Mutating a nanobody against a glyoxalase-family protein

The target is a glyoxalase/fosfomycin resistance/dioxygenase domain-containing protein from Bacillales.

Target sequence: MKVLGYRYVTVSKDNMDMVNFFENTLGIPNSWEQSEDYQGGVFKAGDSWLEFWKTSEGMPEMTMLQVIVDDADEYAEYVKSNGVEVQGPMKEHGEKMYSLTAPNGMPVTIQSSVTMD

Starting nanobody, numbered sequentially along its chain: QVQLQESGGGLVQAGGSLRLSCTTSGFIIGKDNMSWFRQAPGEEREFVGAISSKGGSTDYADSVKGRFTISRDNAKNTFYLQMNSLKTEDTAVYYCARIWRIPGIWIPLVWGQGTQVTVSS

Structure prediction before any mutation:
Amino acid sequence: MKVLGYRYVTVSKDNMDMVNFFENTLGIPNSWEQSEDYQGGVFKAGDSWLEFWKTSEGMPEMTMLQVIVDDADEYAEYVKSNGVEVQGPMKEHGEKMYSLTAPNGMPVTIQSSVTMD
Amino acid sequence: QVQLQESGGGLVQAGGSLRLSCTTSGFIIGKDNMSWFRQAPGEEREFVGAISSKGGSTDYADSVKGRFTISRDNAKNTFYLQMNSLKTEDTAVYYCARIWRIPGIWIPLVWGQGTQVTVSS
């Protein structure tokens, strides 16, 4: 079981201000090209990311953490053995994901890449 | 509080069909992405398919492509799963979910209570 990185993800009505702050005040490149459907920013630091998304229909306000691991199935079994309810797996387009809720109510995912054929 | 309620589950013979419904309260379904998941006995909950907020885009797990169809009627605040050519391996509790989507990921926000589908040989 190995953690490869963390992705801290927020959705907020004011997040374009955060995107501007990170990009223009802190000088950190935004890896996201804006689109009509997804306005925001992705700010990479090695194997970890910060994501700031503007609220939209289907994307309400939220803060969550993604734990990127080498094997999501193995991690999920370990977490369940500690008595925590885990939802999944949810497989989508090259990734496998499990979800749970942190003690403070924050959504957390444990996810890994699925080997493509 | 947002509530999701599945219905339409039951016992069906292999090769048969069922239509599941999911009704919602506490939000307008036409502004949310919705998904079906299922959980077989002793297995983890797995993605079945999803439909966009306006109904123009659908996605399906490979195991159900061509047999299952997802649709929505936003006027009735209802979300559907049509299951055809059912197999015994489709036996599971089926859940509807309101999902939060960003590029590259689905996050289930709200789960329904589930409805049992049993496919006999």
């Amino acid at each position: 079981m190995k953690v490869l990185g963390y992705r801290y993800v927020t959705v907020s009505k004011d997040n374009m201000d955060m995107v501007n702050f990170f990009e223009n005040t802190l000088g950190i490149p935004n890896s996201w090209e804006q689109s009509e459907d997804y306005q925001g920013g992705v700010f990479k630091a090695g194997d970890s990311w910060l994501e700031f998304w503007k609220t939209s229909e289907g994307m309400p306000e939220m803060t969550m953490l993604q734990v990127i691991v080498d094997d999501a199935d193995e991690y999920a079994e370990y977490v369940k053995s500690n008595g925590v309810e885990v939802q999944g797996p949810m497989k989508e387009h090259g990734e496998k994901m499990y979800s749970l809720t942190a003690p403070n109510g924050m959504p957390v995912t444990i996810q890994s890449s699925v080997t493509m054929d | 509080q947002v509530q999701l309620q599945e219905s339409g589950g039951g016992l069906v013979q292999a090769g048969g069909s069922l239509r599941l419904s999911c009704t919602t309260s506490g939000f307008i379904i036409g502004k949310d992405n919705m998904s079906w998941f299922r959980q077989a006995p002793g297995e983890e909950r797995e993605f079945v398919g999803a439909i966009s907020s306006k109904g123009g885009s659908t996605d399906y797990a490979d195991s159900v492509k061509g047999r299952f169809t997802i649709s929505r009627d936003n006027a009735k605040n209802t979300f559907y799963l049509q299951m055809n050519s059912l197999k015994t391996e489709d036996t599971a509790v089926y859940y509807c979910a309101r999902i939060w989507r960003i590029p590259g990921i689905w996050i289930p926000l709200v789960w329904g209570q589930g409805t049992q589908v049993t496919v006999s040989s």

Nothing here has been measured: every structure and every effect on binding is a model's prediction.

1. The binder takes tyrosine in place of Pro103, which rests against target Trp32, Tyr38 and Trp53, and threonine in place of Ile105, which touches target Met97. As I see it, the pair is a predicted loss for binding and is dropped. No reliable binding arrangement emerges, so contacts cannot explain why.

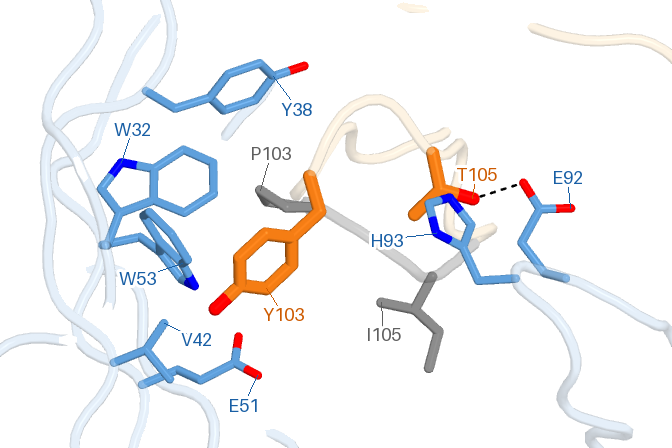
Binder Tyr103 and Thr105 (orange, old side chains gray) with target Trp32, Tyr38, Trp53 and His93 (blue). The close-ups each come from a single predicted structure, whose polar contacts are dashed; the description keeps to bonds found in a majority of the models.

2. This variant has asparagine in place of Arg98, which has no lasting target contact, and tyrosine in place of Leu109, which touches target Met62. Predicted affinity roughly matches the working design, still the starting sequence. Tyr109 keeps the Met62 contact, suggesting room for a larger side chain.

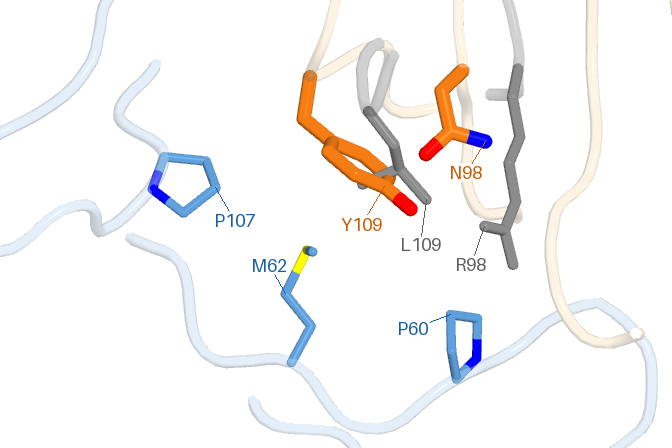
Binder mutations to Tyr109 and Asn98, with target Pro60, Met62 and Pro107.

3. Glycine goes in place of binder Asp59, near the similarly charged target Glu92, and methionine in place of Leu109, against target Met62. If both are made, the binder should bind about equally well by prediction, and neither is kept. The binder shifts, and Met109 also reaches target Pro60. Removing the apparent repulsion brings no net benefit in this pairing.

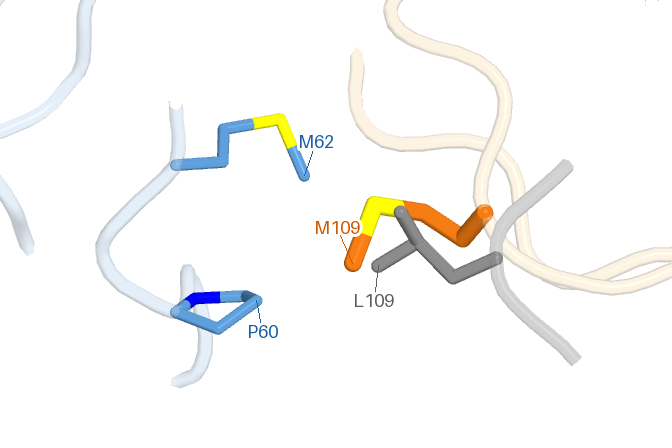
Methionine in place of binder Leu109, with target Pro60 and Met62.

4. The binder's CDR3 loop takes valine in place of Arg101, serine in place of Ile105, lysine in place of Trp106 and glutamate in place of Ile107. Arg101 only grazes the target, while the others meet target Met97, Glu92 and Met64, respectively. I read the prediction as a loss, and the set is discarded. The binder cannot be placed reliably, perhaps because polar groups replace hydrophobic ones facing the methionines.

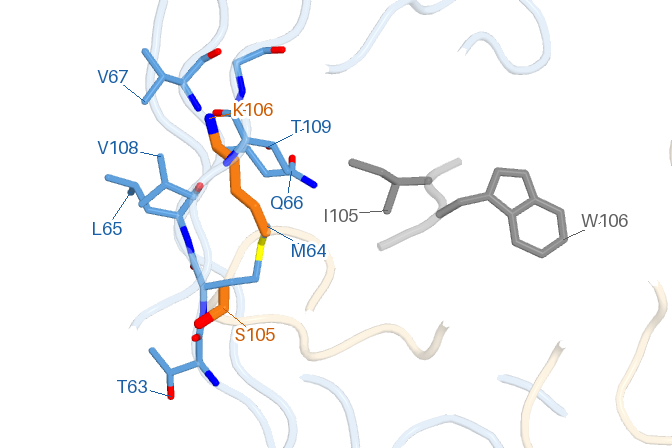
Binder mutations to Ser105 and Lys106, laid onto the earlier design's pose, with target Met64, Gln66 and Thr109.

5. Next come leucine in place of Asp59, methionine in place of Pro103, threonine in place of Ile105 and phenylalanine in place of Pro108. These binder positions face the target's Glu92, aromatic cluster (Trp32, Tyr38, Trp53), Met97 and Met90, respectively. Computed affinity is about level with the working design, which stays. In a shifted arrangement, Met103 retains only target Trp32, while Phe108 spans target Met90 and Met97, so gains may offset losses.

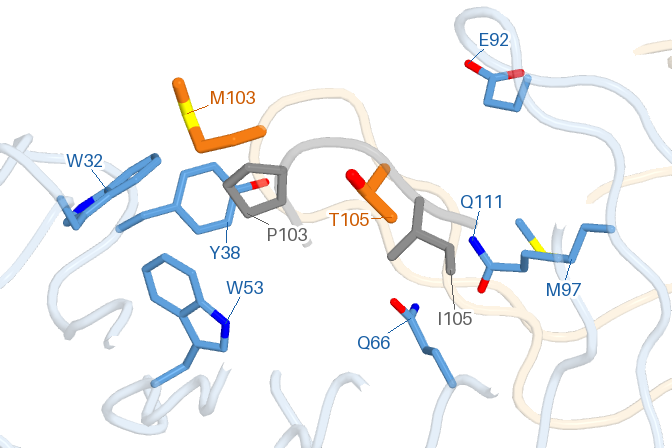
Binder mutations to Met103 and Thr105, with target Trp32, Gln66 and Met97.

6. The binder receives leucine in place of Asp59, histidine in place of Ile99, serine in place of Trp100 and phenylalanine in place of Pro103. Trp100 covers target Val9, Val11, Met59, Pro60, Met62 and Met64; the others lie by target Glu92, Gly58 and the aromatic cluster. With these mutations, it is expected to bind worse, so they are dropped. Its placement becomes uncertain, plausibly because serine cannot cover that hydrophobic patch.

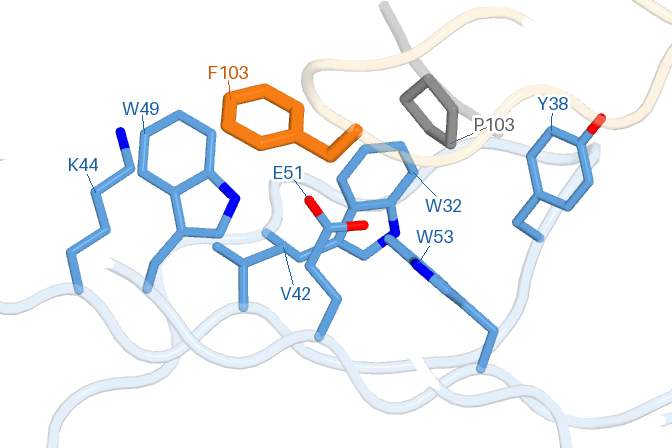
Phenylalanine in place of binder Pro103, with target Trp32, Tyr38 and Trp53.

7. Valine in place of Ile105 and threonine in place of Ile107 alter the binder's contacts with target Met97 and Met64. To my eye this is a modelled loss, and the working design stands. No dependable structure results. Threonine's hydroxyl may suit Met64 poorly, though the valine could also contribute.

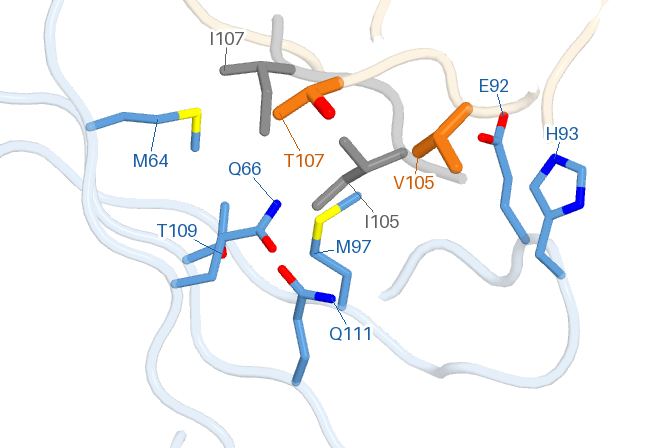
Binder mutations to Thr107 and Val105, with target Met64, Gln66 and Met97.

8. This variant puts tyrosine in place of Arg101, which brushes target Tyr38, Gly58 and Met59, and glycine in place of Leu109, against target Met62. Predicted affinity falls, and the pair is rejected. The binding geometry is unresolved, but glycine offers Met62 no side chain and may loosen the loop.

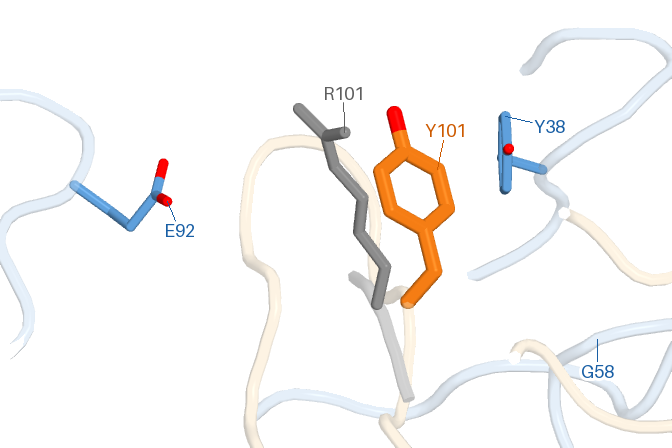
Tyrosine in place of binder Arg101, with target Tyr38, Gly58 and Glu92.

9. The binder takes aspartate in place of Arg98, tyrosine in place of Trp106, arginine in place of Ile107 and glutamate in place of Pro108. Arg98 lacks a stable target partner; the others touch target Glu92, Met64 and Met90, respectively. If all are made, predicted binding weakens, so none is kept. No trustworthy complex forms in the model, possibly because charges are costly to bury against methionines.

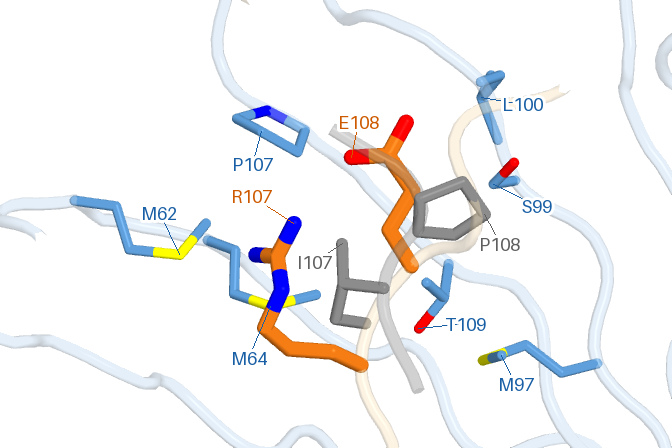
Binder mutations to Arg107 and Glu108, with target Met62, Met64 and Met97.

10. Now the binder has proline in place of Arg101, arginine in place of Ile105, methionine in place of Trp106 and valine in place of Leu109. Arg101 skims the target, and the others contact target Met97, Glu92 and Met62, respectively. The way I see it, this is a large predicted gain, and it becomes the working design. Arg105 forms a salt bridge with target Glu51 and lies against target His93, despite the target's positive Arg7 nearby. Pro101 meets target Met59, Met106 makes a backbone hydrogen bond to target Glu92, and Val109 adds target Pro107. The salt bridge is an attractive explanation, but no mutation is isolated.

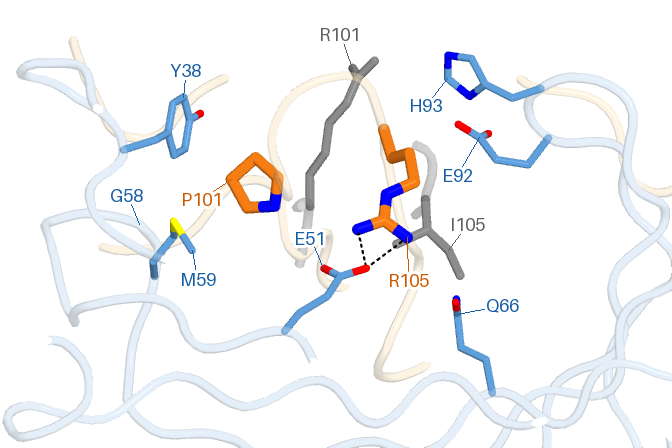
Binder mutations to Arg105 and Pro101, with target Glu51, Met59 and His93.

11. Tryptophan goes in place of binder Ile102, now touching target Trp53, and phenylalanine in place of Pro103, on the aromatic cluster. Modelled affinity drops below the working design, which stays. Trp102 hydrogen-bonds to target Glu51, but Phe103 loses target Tyr38, and binder Trp100 and Pro101 also give up contacts. The bulky rings may displace their neighbours.

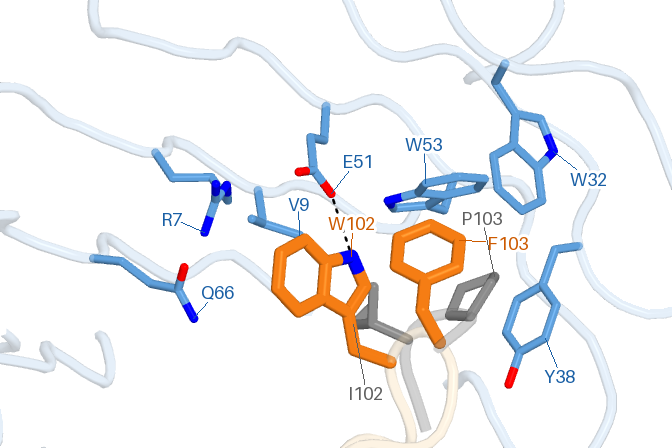
Binder mutations to Trp102 and Phe103, with target Trp32, Tyr38, Glu51 and Trp53.

12. This variant carries leucine in place of Asp32, aspartate in place of Gly104, lysine in place of Arg105 and leucine in place of Val109. Asp32 grazes target Gly58 and Pro60; the others engage target His93, Glu51, and Met62 with Pro107, respectively. So mutated, the binder is expected to bind worse and is set aside. Lys105 keeps the salt bridge, but the binder shifts and position 104 loses its backbone hydrogen bond to His93. Charge pairing alone seems insufficient.

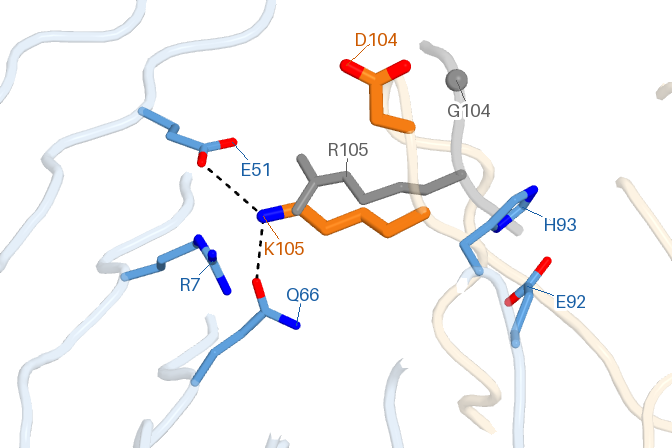
Binder mutations to Lys105 and Asp104, with target Arg7, Glu51, Gln66 and His93.

13. The binder gets glutamate in place of Lys31, whose backbone bonds to target Gly58, and isoleucine in place of Trp100, which covers the target's valine and methionine patch. I take this as a predicted gain, and both carry forward. Ile100 keeps only target Met59 and Met62, and Glu31 makes glancing contact, but binder Ser53 and Lys54 now engage target Glu57. A smaller residue at 100 may let their loop, CDR2, settle closer, though Glu31 could also be responsible.

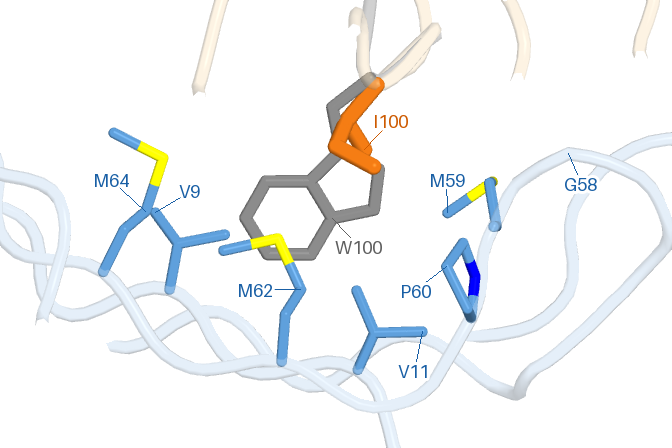
Isoleucine in place of binder Trp100, with target Val9, Met59, Met62 and Met64.

14. Tryptophan goes in place of binder Glu31, which skims target Gly58 to Pro60, and leucine in place of Pro108, against target Met90. Predicted affinity falls far below the working design, and both are discarded. Trp31 finds no lasting partner. Leu108 adds target Met97, but the binder shifts, and its framework residues Gln39, Glu44 and Arg45 lose interactions with target Gly88, Pro89 and Gln87. That disruption probably outweighs the added packing.

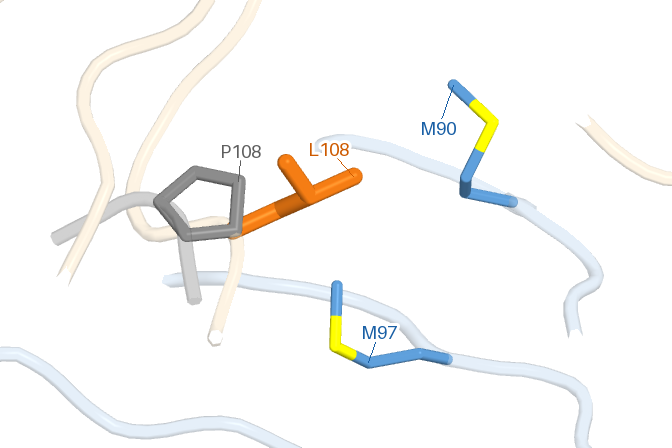
Leucine in place of binder Pro108, with target Met90 and Met97.

15. Arginine returns in place of binder Pro101, which contacts target Tyr38 and Met59, with leucine in place of Ile107, against target Met64. If both are made, the binder is predicted to bind better, and this becomes the working design. Arg101 makes only light contact and Leu107 stays on Met64. Leucine may fit more comfortably, but the contacts do not explain the gain.

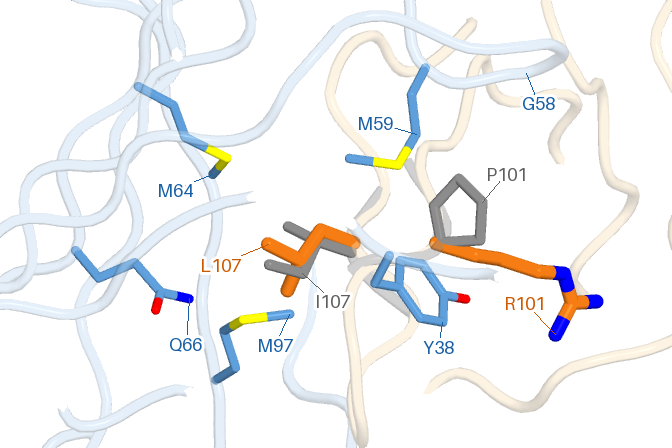
Binder mutations to Arg101 and Leu107, with target Tyr38, Met59 and Met64.

16. The binder takes aspartate in place of Arg101, lightly touching target Tyr38 and Met59, and glycine in place of Pro103, on the aromatic cluster. I see a predicted loss, and neither is kept. Asp101 gains hydrogen bonds to target Tyr38 and Gly58, but Gly103 scarcely reaches the cluster. Losing proline's packing and rigidity may cost more than those bonds return.

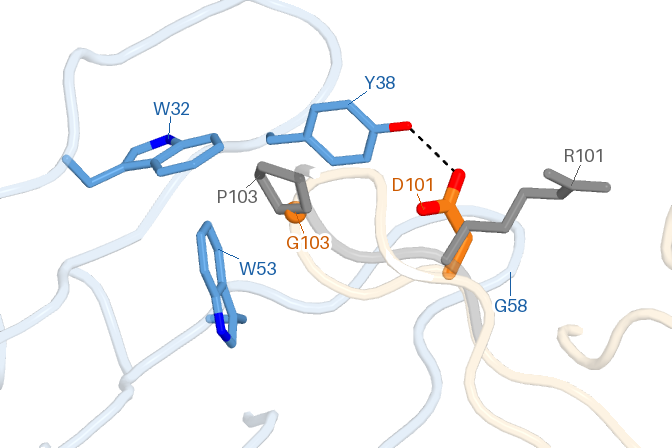
Binder mutations to Gly103 and Asp101, with target Trp32, Tyr38, Trp53 and Gly58.

17. This variant has arginine in place of Lys54, against target Glu57, and serine in place of Arg105, which engages target Glu51, Gln66 and His93. Computed affinity decreases sharply, so the working design stands. Arg54 gains a salt bridge with Glu57, while Ser105 merely brushes Gln66. The new bridge apparently cannot replace the network around Arg105.

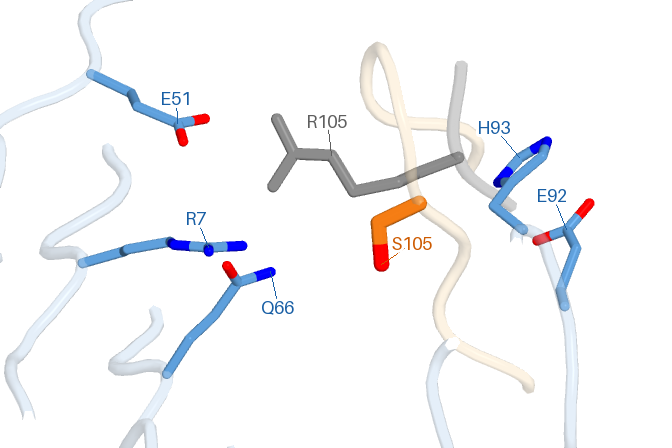
Serine in place of binder Arg105, with target Glu51, Gln66 and His93.

The best design is variant 15, predicted to bind far better than the start, with moderate confidence in its modelled interface: QVQLQESGGGLVQAGGSLRLSCTTSGFIIGEDNMSWFRQAPGEEREFVGAISSKGGSTDYADSVKGRFTISRDNAKNTFYLQMNSLKTEDTAVYYCARIIRIPGRMLPVVWGQGTQVTVSS

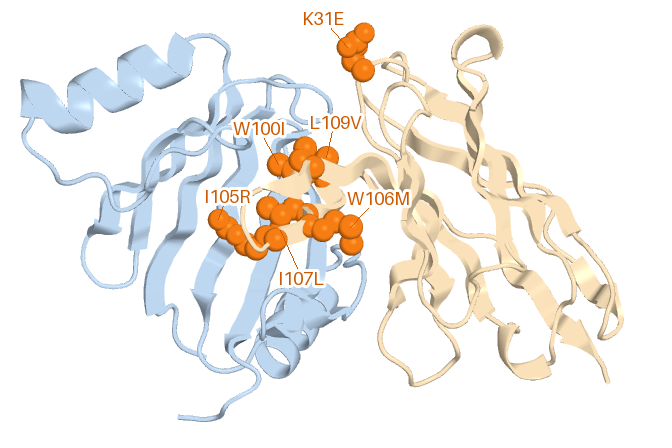
The final complex, with the target pale blue, the binder pale orange and side chains that differ from the start as orange spheres.

Against this target, the predictions favor arginine at binder position 105, reaching target Glu51, Gln66 and His93, flanked by Gly104 and Met106 making backbone hydrogen bonds. They favor medium-sized hydrophobic residues on the target's methionines: Ile100 on Met62, Leu107 and Val109 on Met64, and Pro108 on Met90. Binder Ile102 and Pro103 suit the aromatic cluster. Around this core, the binder's framework holds target Gln87 to Lys91, and CDR2 meets target Glu57. Binder Glu31 is retained without a clear contact role.

Because the mutations came in groups, individual preferences remain inferences. The predictions argue against polar or charged residues at binder position 107, serine at 100 or 105, glycine at 103 or 109, aromatic rings at 103, and extra contacts bought at the expense of the framework's hold.